# Mutating a nanobody against a Cloeon dipterum cystatin domain

The target is a cystatin domain-containing protein from Cloeon dipterum.

Target sequence: MSRVVCGGAAPARDASDEVQNVCDQVKPRVEQILGASLTQYRALKYRPQTVAGINYFVKVDTGNGNFLHLRIYKNLKGEVELSGLQEGKTELEEIEYFERHLNFD

Starting nanobody, numbered sequentially rather than by an antibody scheme: QVQLQESGGGLVQAGGSLRLSCAASGTVSGYLGRGWYRQAPGKEREFVAAIAFDGSTLYADSVKGRFTISRDNAKNTVYLQMNSLKPEDTAVYYCAVIVFDEETGGRKPYWGQGTQVTVSS

In silico complex, binder last:
């Protein structure tokens, strides 16, 4: 059977149009959490992790020197869910794995 | 290359049952799981069910409670048990191997050739 990489996120690479699309699908949820509209929202780098689907850890440039790190889950059906958000990131901070964290309370 | 062999399709009366089988051979990189999709005439191919490499399952809402996906890893085979069949289940059913696509960052299906399921009223 084919080789499968589980557990750890793969090395960071440039975001593709597909990764930008995944980020776009969760943008409304990101804006809701931040309480702000984002006029810049460009995925730069990401790390994939194969699970029962794909986890994406994505560095997003929101302009004015502000960056987000997103954790996004895409299931085998293709449905996309925001599973984590870290704000206050800097340009130099590398995208890394971080644990699922969606606490709306 | 991966090769997929579907079987078990046919004609069945509404309310009946069928079990589809899909044997896989060959190798792939980035394996995520196995799935079933279907395509009725004039419609787009739609998701039916999937089983991930860890054994967890997903179903389309239209088939939940009626269809069950399962696997036999020793035979490299997945099954779709279809119960309480309805005329709207009539379609060509395709099995798939779903992989992570390193180039795009998305998921990519490899398709079988399909097996016809026809449910008469």
């Amino acid at each position: 059977m084919s080789r499968v990489v589980c557990g750890g996120a793969a090395p960071a690479r440039d975001a593709s149009d597909e990764v930008q699309n995944v980020c776009d699908q969760v943008k409304p949820r990101v804006e809701q959490i931040l309480g702000a509209s984002l006029t810049q929202y460009r995925a730069l780098k990401y790390r994939p992790q194969t699970v029962a689907g794909i986890n994406y850890f994505v560095k997003v440039d929101t302009g004015n020197g502000n960056f987000l790190h997103l954790r996004i889950y895409k299931n085998l059906k293709g449905e996309v869910e925001l599973s984590g958000l870290q704000e206050g990131k800097t340009e130099l901070e590398e995208i890394e794995y971080f644990e699922r964290h969606l606490n709306f309370d | 290359q991966v090769q997929l062999q579907e079987s078990g399709g046919g004609l069945v009366q509404a309310g009946g049952s069928l079990r589809l089988s899909c044997a896989a051979s060959g190798t792939v990189s980035g394996y995520l799981g196995r799935g079933w999709y279907r395509q009725a005439p004039g419609k787009e191919r739609e998701f039916v069910a999937a089983i991930a490499f860890d054994g967890s399952t997903l179903y389309a809402d239209s088939v939940k409670g009626r269809f069950t996906i399962s696997r036999d890893n020793a035979k490299n085979t997945v099954y779709l048990q279809m119960n309480s069949l309805k005329p709207e289940d009539t379609a060509v059913y395709y099995c798939a191997v779903i992989v992570f696509d390193e180039e795009t960052g998305g998921r990519k299906p490899y398709w079988g050739q399909g097996t016809q399921v026809t449910v008469s009223s």

All structures and binding outcomes described here are computed predictions, not measurements.

## 1. V28A

The predicted verdict on V28A is improved binding over the starting design. Neither valine nor the smaller alanine at this CDR1 position touches the target steadily, and elsewhere the binder's Phe53 loses contact with target Val4. The contacts do not explain the gain. This variant becomes the template, the design on which further mutations are made and against which they are judged.

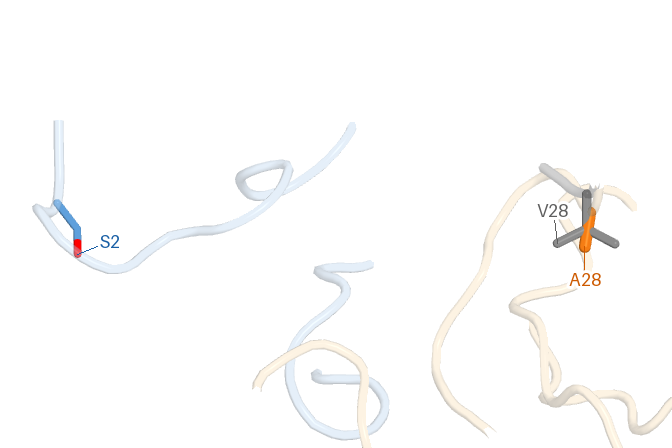
V28A beside target Ser2, with the old side chain gray, the new one orange and target residues blue. In every panel, a dashed line is a polar contact in that particular model; some don't hold up in repeat predictions, and the text doesn't count them.

## 2. D54F

For D54F, the model expects binding to fall sharply. Asp54 in CDR2 only grazes target Ala52, and with phenylalanine there the model cannot place the binder reliably. A large hydrophobic ring may disturb the loop or crowd the target, although no dependable structure is available to show this. Asp54 stays.

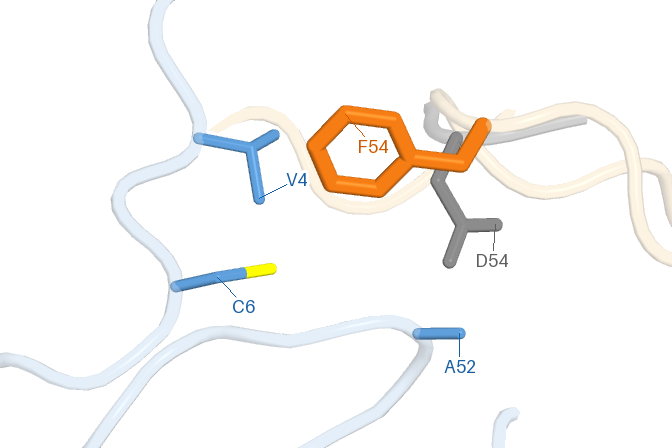
D54F with target Val4, Cys6 and Ala52.

## 3. A52E

If the binder undergoes A52E, its complex is predicted to form far less readily. The binder's Ala52, in CDR2, rests against the target's own Ala52, whereas the glutamate variant has no trustworthy binding arrangement. A close nonpolar contact probably offers neither room for a long side chain nor compensation for its charge. The template keeps alanine.

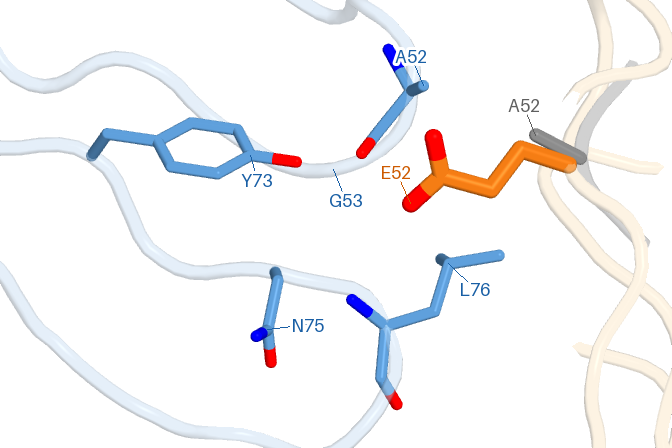
The A52E variant overlaid on the template's pose, with target Ala52, Gly53, Tyr73, Asn75 and Leu76.

## 4. F100I

As for F100I, the binder ends up binding much worse in the prediction. Phe100 in CDR3 covers Pro48, Thr50 and Ile54 on the target's strands, and with isoleucine the position of the binder becomes uncertain. This template may depend on the broad hydrophobic face of the ring to hold CDR3 in place. Phe100 is retained.

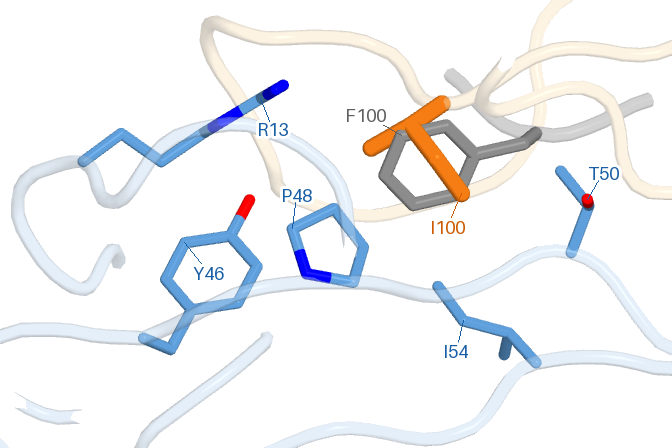
F100I with target Arg13, Tyr46, Pro48, Thr50 and Ile54.

## 5. R107F

The computed binding call for R107F is a gain. Arg107 in CDR3 hydrogen-bonds to the backbone of target Leu76 and lies along Leu76, Lys77 and Gly78. Phenylalanine gives up that bond and settles against target Gly53, Ile54, Lys74, Asn75 and Leu76. Meanwhile, the binder's Leu58 gains contact with Leu76 and its Ile98 loses it.

The ring plausibly suits this surface because it covers nonpolar atoms around Ile54 and Leu76 while removing a positive charge from the vicinity of the target's lysines. The template now carries V28A and R107F.

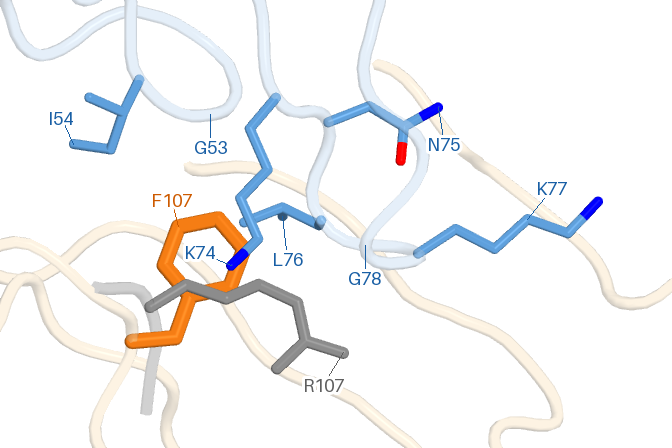
R107F with target Gly53, Ile54, Lys74, Asn75, Leu76, Lys77 and Gly78.

## 6. E102I

E102I is predicted to leave the binder about as potent at binding as the template. Glu102 in CDR3 forms a salt bridge with Arg13 in a target loop. Isoleucine instead leans against that arginine and makes a backbone hydrogen bond to it, while the binder's Phe100 gains contact with target Tyr56. These interactions may offset the lost charge pair. With no clear advantage to the mutation, Glu102 stays.

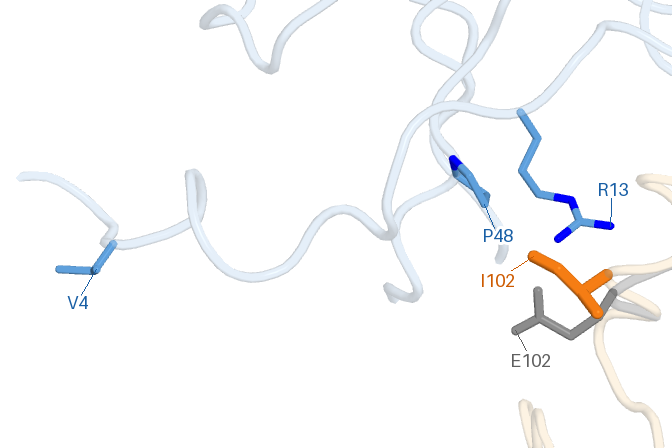
E102I with target Val4, Arg13 and Pro48.

## 7. G105I

The model's verdict on G105I is greatly reduced binding. Gly105 in CDR3 makes a backbone hydrogen bond to target Tyr56. Isoleucine keeps it and adds contacts with target Tyr46 and Pro48, but the neighboring Thr104 of the binder loses its backbone hydrogen bond to target Ser16. Glycine can adopt backbone angles that are costly for other residues, so the bulky replacement may distort the loop. Gly105 is kept.

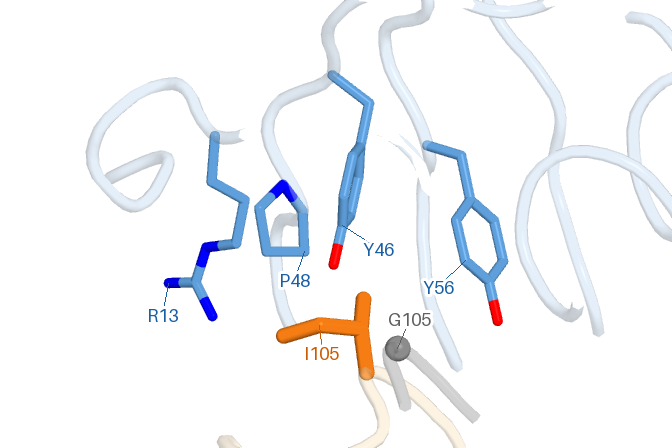
G105I with target Arg13, Tyr46, Pro48 and Tyr56.

## 8. F100I with Phe107 present

For F100I on the current template, the model expects binding to hold. Here Phe100 touches target Pro48 and Ile54. Isoleucine reaches both of these and Thr50, and the binder's Gly105 gains a backbone hydrogen bond to target Tyr46.

The same mutation was very damaging in variant 4, and the two backgrounds differ only by R107F. Phe107 may anchor CDR3 well enough to make the ring at position 100 dispensable. The template nevertheless keeps Phe100, since isoleucine brings no gain.

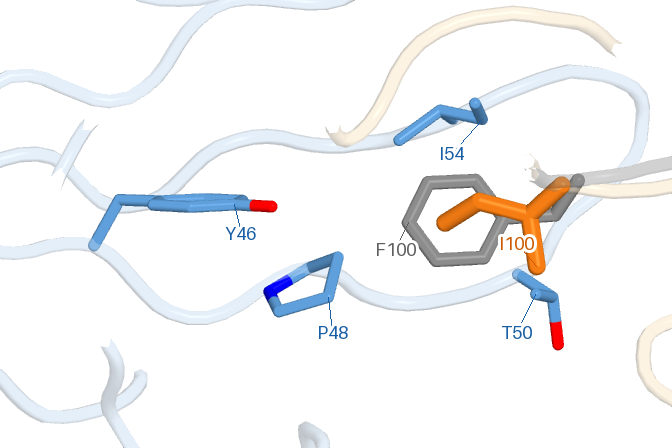
F100I in the Phe107 background, with target Tyr46, Pro48, Thr50 and Ile54.

## 9. S29L

With S29L, the modelled complex forms about as readily as before. Neither serine nor leucine at this CDR1 position makes a lasting contact with the target, so the added hydrophobic surface apparently has nothing to cover. Ser29 stays.

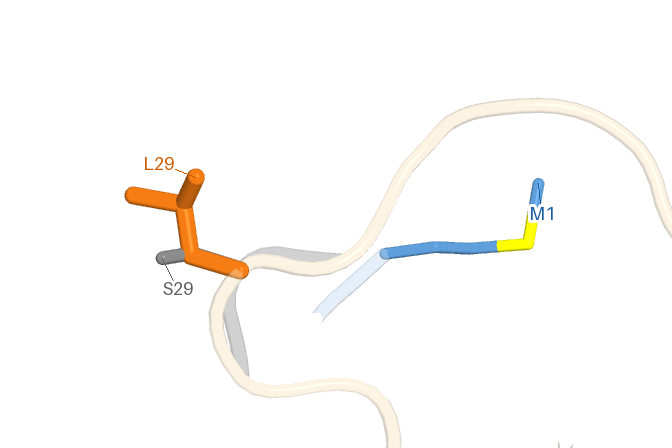
S29L beside target Met1.

## 10. Y59L

As for Y59L, the binder is expected to bind about as well as the template. Tyr59 in CDR2 makes a backbone hydrogen bond to target Lys77, whereas leucine only brushes that residue. Neither the bond nor the aromatic ring seems to contribute much. The mutation is not carried forward.

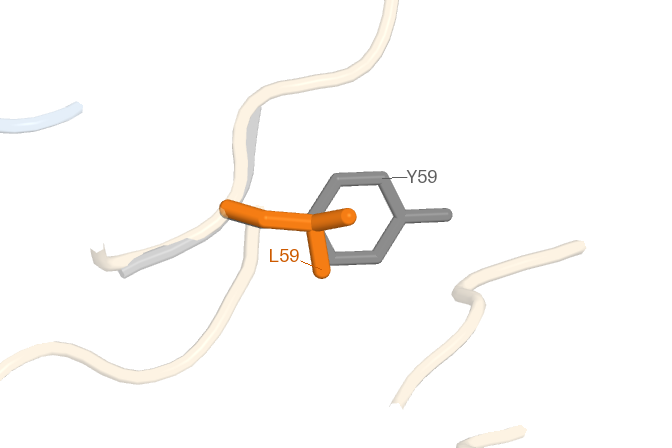
Y59L, with no target residue near enough to draw.

## 11. P109H

The predicted binding call for P109H is a gain. Position 109 lies in CDR3, and neither proline nor histidine touches the target consistently, so contacts offer no explanation. Releasing proline's constraint on the backbone might help the loop settle, but that is conjecture. P109H joins V28A and R107F in the template.

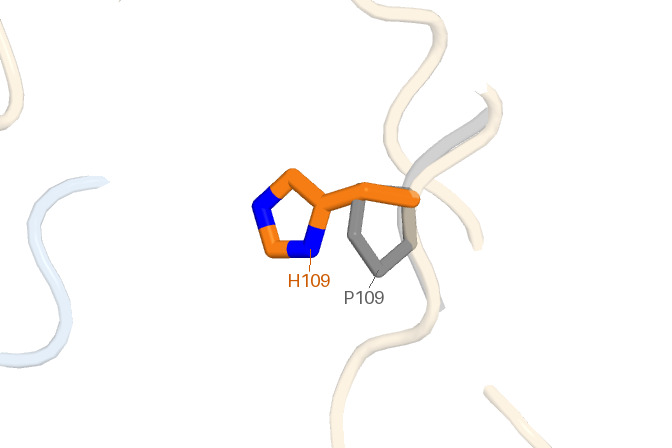
P109H, with no target residue near enough to draw.

## 12. L58Y

L58Y leaves the binder's predicted potency about equal to the template's. Leu58 in CDR2 sits against target Asn75 and Leu76, and tyrosine preserves this arrangement while adding a hydrogen bond to target Tyr73. Target Lys77 also gains a backbone hydrogen bond from the binder's Tyr59 and a salt bridge with its Asp61, but comes close to the like charge of its Lys64. Repulsion and the cost of shedding water may cancel the new polar interactions. Leu58 is retained.

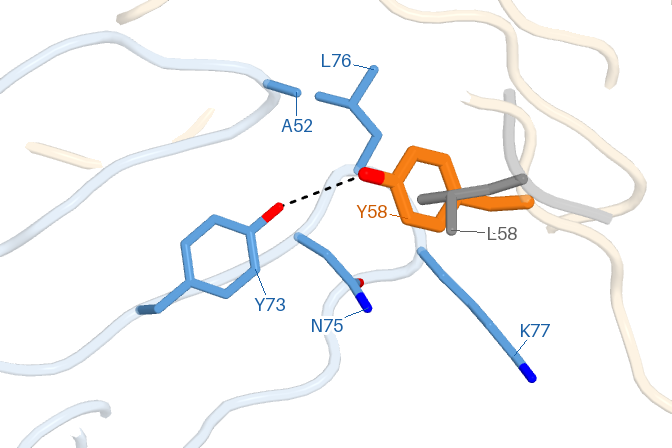
L58Y with target Ala52, Tyr73, Asn75, Leu76 and Lys77.

## 13. A50D

The computed verdict on A50D is severely reduced binding. Ala50 in CDR2 touches target Leu76. Aspartate does too, but the binder's Leu58 loses its contact with that leucine. The likely problem is a carboxylate pressed against a hydrocarbon side chain, which cannot replace the water the charge gives up. Ala50 stays.

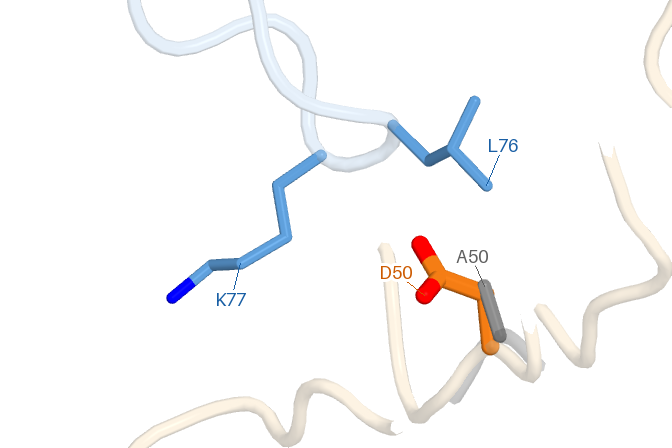
A50D with target Leu76 and Lys77.

## 14. G105M

For G105M, the model expects binding to drop steeply. Methionine preserves glycine's backbone hydrogen bond to target Tyr56 and reaches target Arg13 and Tyr46, yet the bond between binder Thr104 and target Ser16 disappears again. A flexible, unbranched side chain thus fares poorly, as branched isoleucine does. This suggests that the turn needs glycine's small size or backbone freedom more than additional contacts. Gly105 remains.

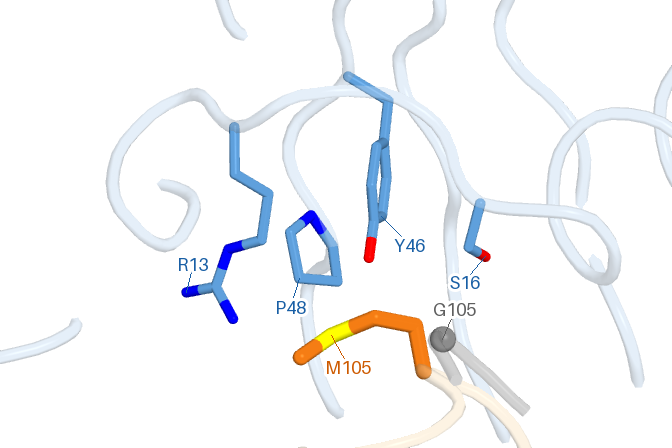
G105M with target Arg13, Ser16, Tyr46 and Pro48.

## 15. Y59E

If the binder undergoes Y59E, the complex is predicted to form about as readily. In this template Tyr59 only skims target Lys77, and glutamate finds no stable partner despite its complementary charge. The binder's Ile98 gains contact with target Leu76 as its Leu58 loses it. Together with Y59L, this marks position 59 as probably peripheral. Tyr59 is kept.

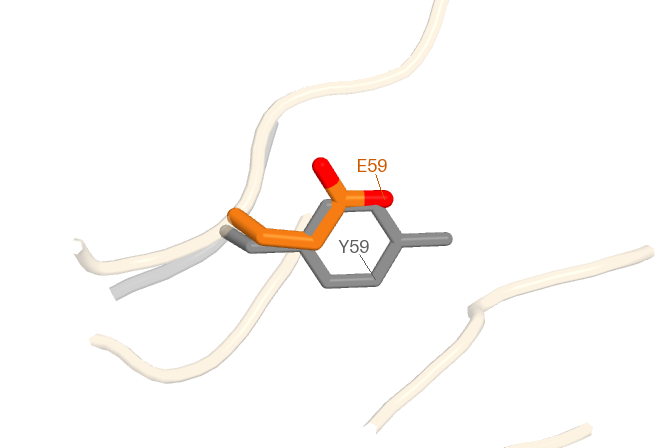
Y59E, with no target residue near enough to draw.

## 16. A52P

As for A52P, modelled binding ends up about where it was. Proline maintains alanine's contact with target Ala52 and extends to target Leu76. The binder's Asp54 also settles against target Ala52, while its Tyr59 forms a backbone hydrogen bond and its Asp61 a salt bridge with target Lys77. Compared with glutamate, proline is compact and uncharged, which may be why it is tolerated. The template retains Ala52.

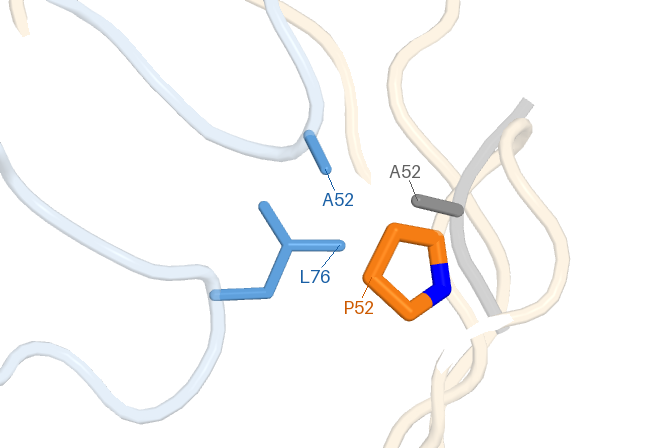
A52P with target Ala52 and Leu76.

## 17. L58T

The model's binding call for L58T is essentially no change. Threonine exchanges leucine's contacts with target Asn75 and Leu76 for contact with target Lys77, which also forms a salt bridge with the binder's Asp61. Since both a larger and a smaller side chain are tolerated, position 58 appears to have several comparable ways of meeting this region. Leu58 stays.

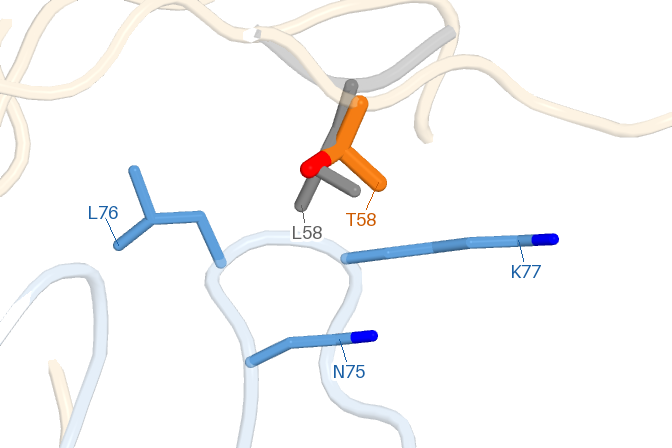
L58T with target Asn75, Leu76 and Lys77.

## 18. F100H

F100H is expected to make the binder about equally potent at binding the target. Histidine keeps phenylalanine's contacts with target Pro48 and Ile54 and adds Thr50. With Phe107 present, a smaller, more polar ring seems to cover this patch adequately, as isoleucine does. The template is unchanged.

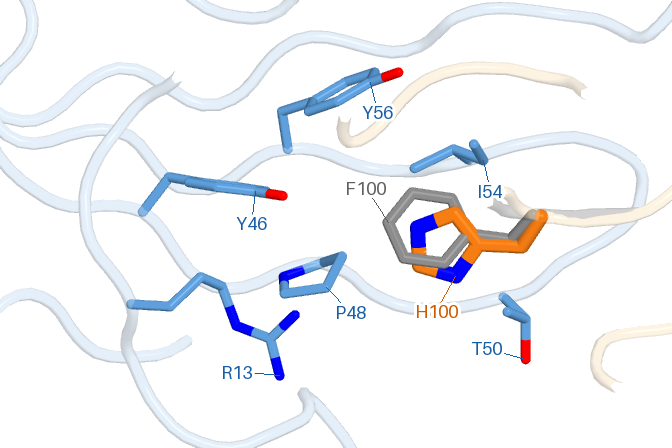
F100H with target Arg13, Tyr46, Pro48, Thr50, Ile54 and Tyr56.

## The final design

The best design is variant 11, which carries V28A, R107F and P109H. It is predicted to bind far better than the starting nanobody, and its interface is modelled with confidence.

Final sequence: QVQLQESGGGLVQAGGSLRLSCAASGTASGYLGRGWYRQAPGKEREFVAAIAFDGSTLYADSVKGRFTISRDNAKNTVYLQMNSLKPEDTAVYYCAVIVFDEETGGFKHYWGQGTQVTVSS

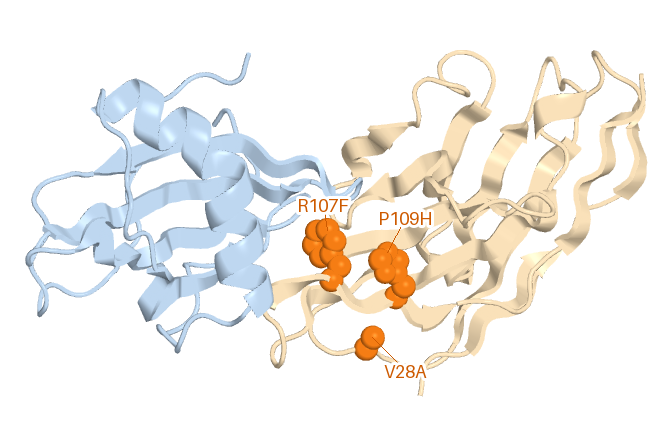
The whole final complex, with the target pale blue, the binder pale orange and the side chains that differ from the start as orange spheres.

## What the target wants from a binder

The predictions favor nonpolar coverage of target Leu76 and of the strand patch formed by Pro48, Thr50 and Ile54. The binder's Leu32, Ala50, Leu58 and Phe107 surround Leu76, while its Leu32, Phe53 and Phe100 share the patch, and its framework Phe47 meets target Lys77. Phenylalanine is preferred to arginine at position 107. With it in place, position 100 accepts phenylalanine, isoleucine or histidine.

At the close contacts, the predictions favor compact, uncharged side chains: alanine at binder position 50, and alanine or proline at 52. They also favor Gly105, which bonds to target Tyr56 and appears to let Thr104 bond to target Ser16. Binder positions 29, 58, 59 and 102 tolerate the substitutions tried, and extra polar contacts around target Lys77 bring no clear benefit. Ala28 and His109 are favored despite making no steady contact with the target.

The changes to avoid, on these predictions, are acidic residues at binder positions 50 and 52, phenylalanine in place of Asp54, bulky side chains at 105, and isoleucine at 100 while arginine occupies 107.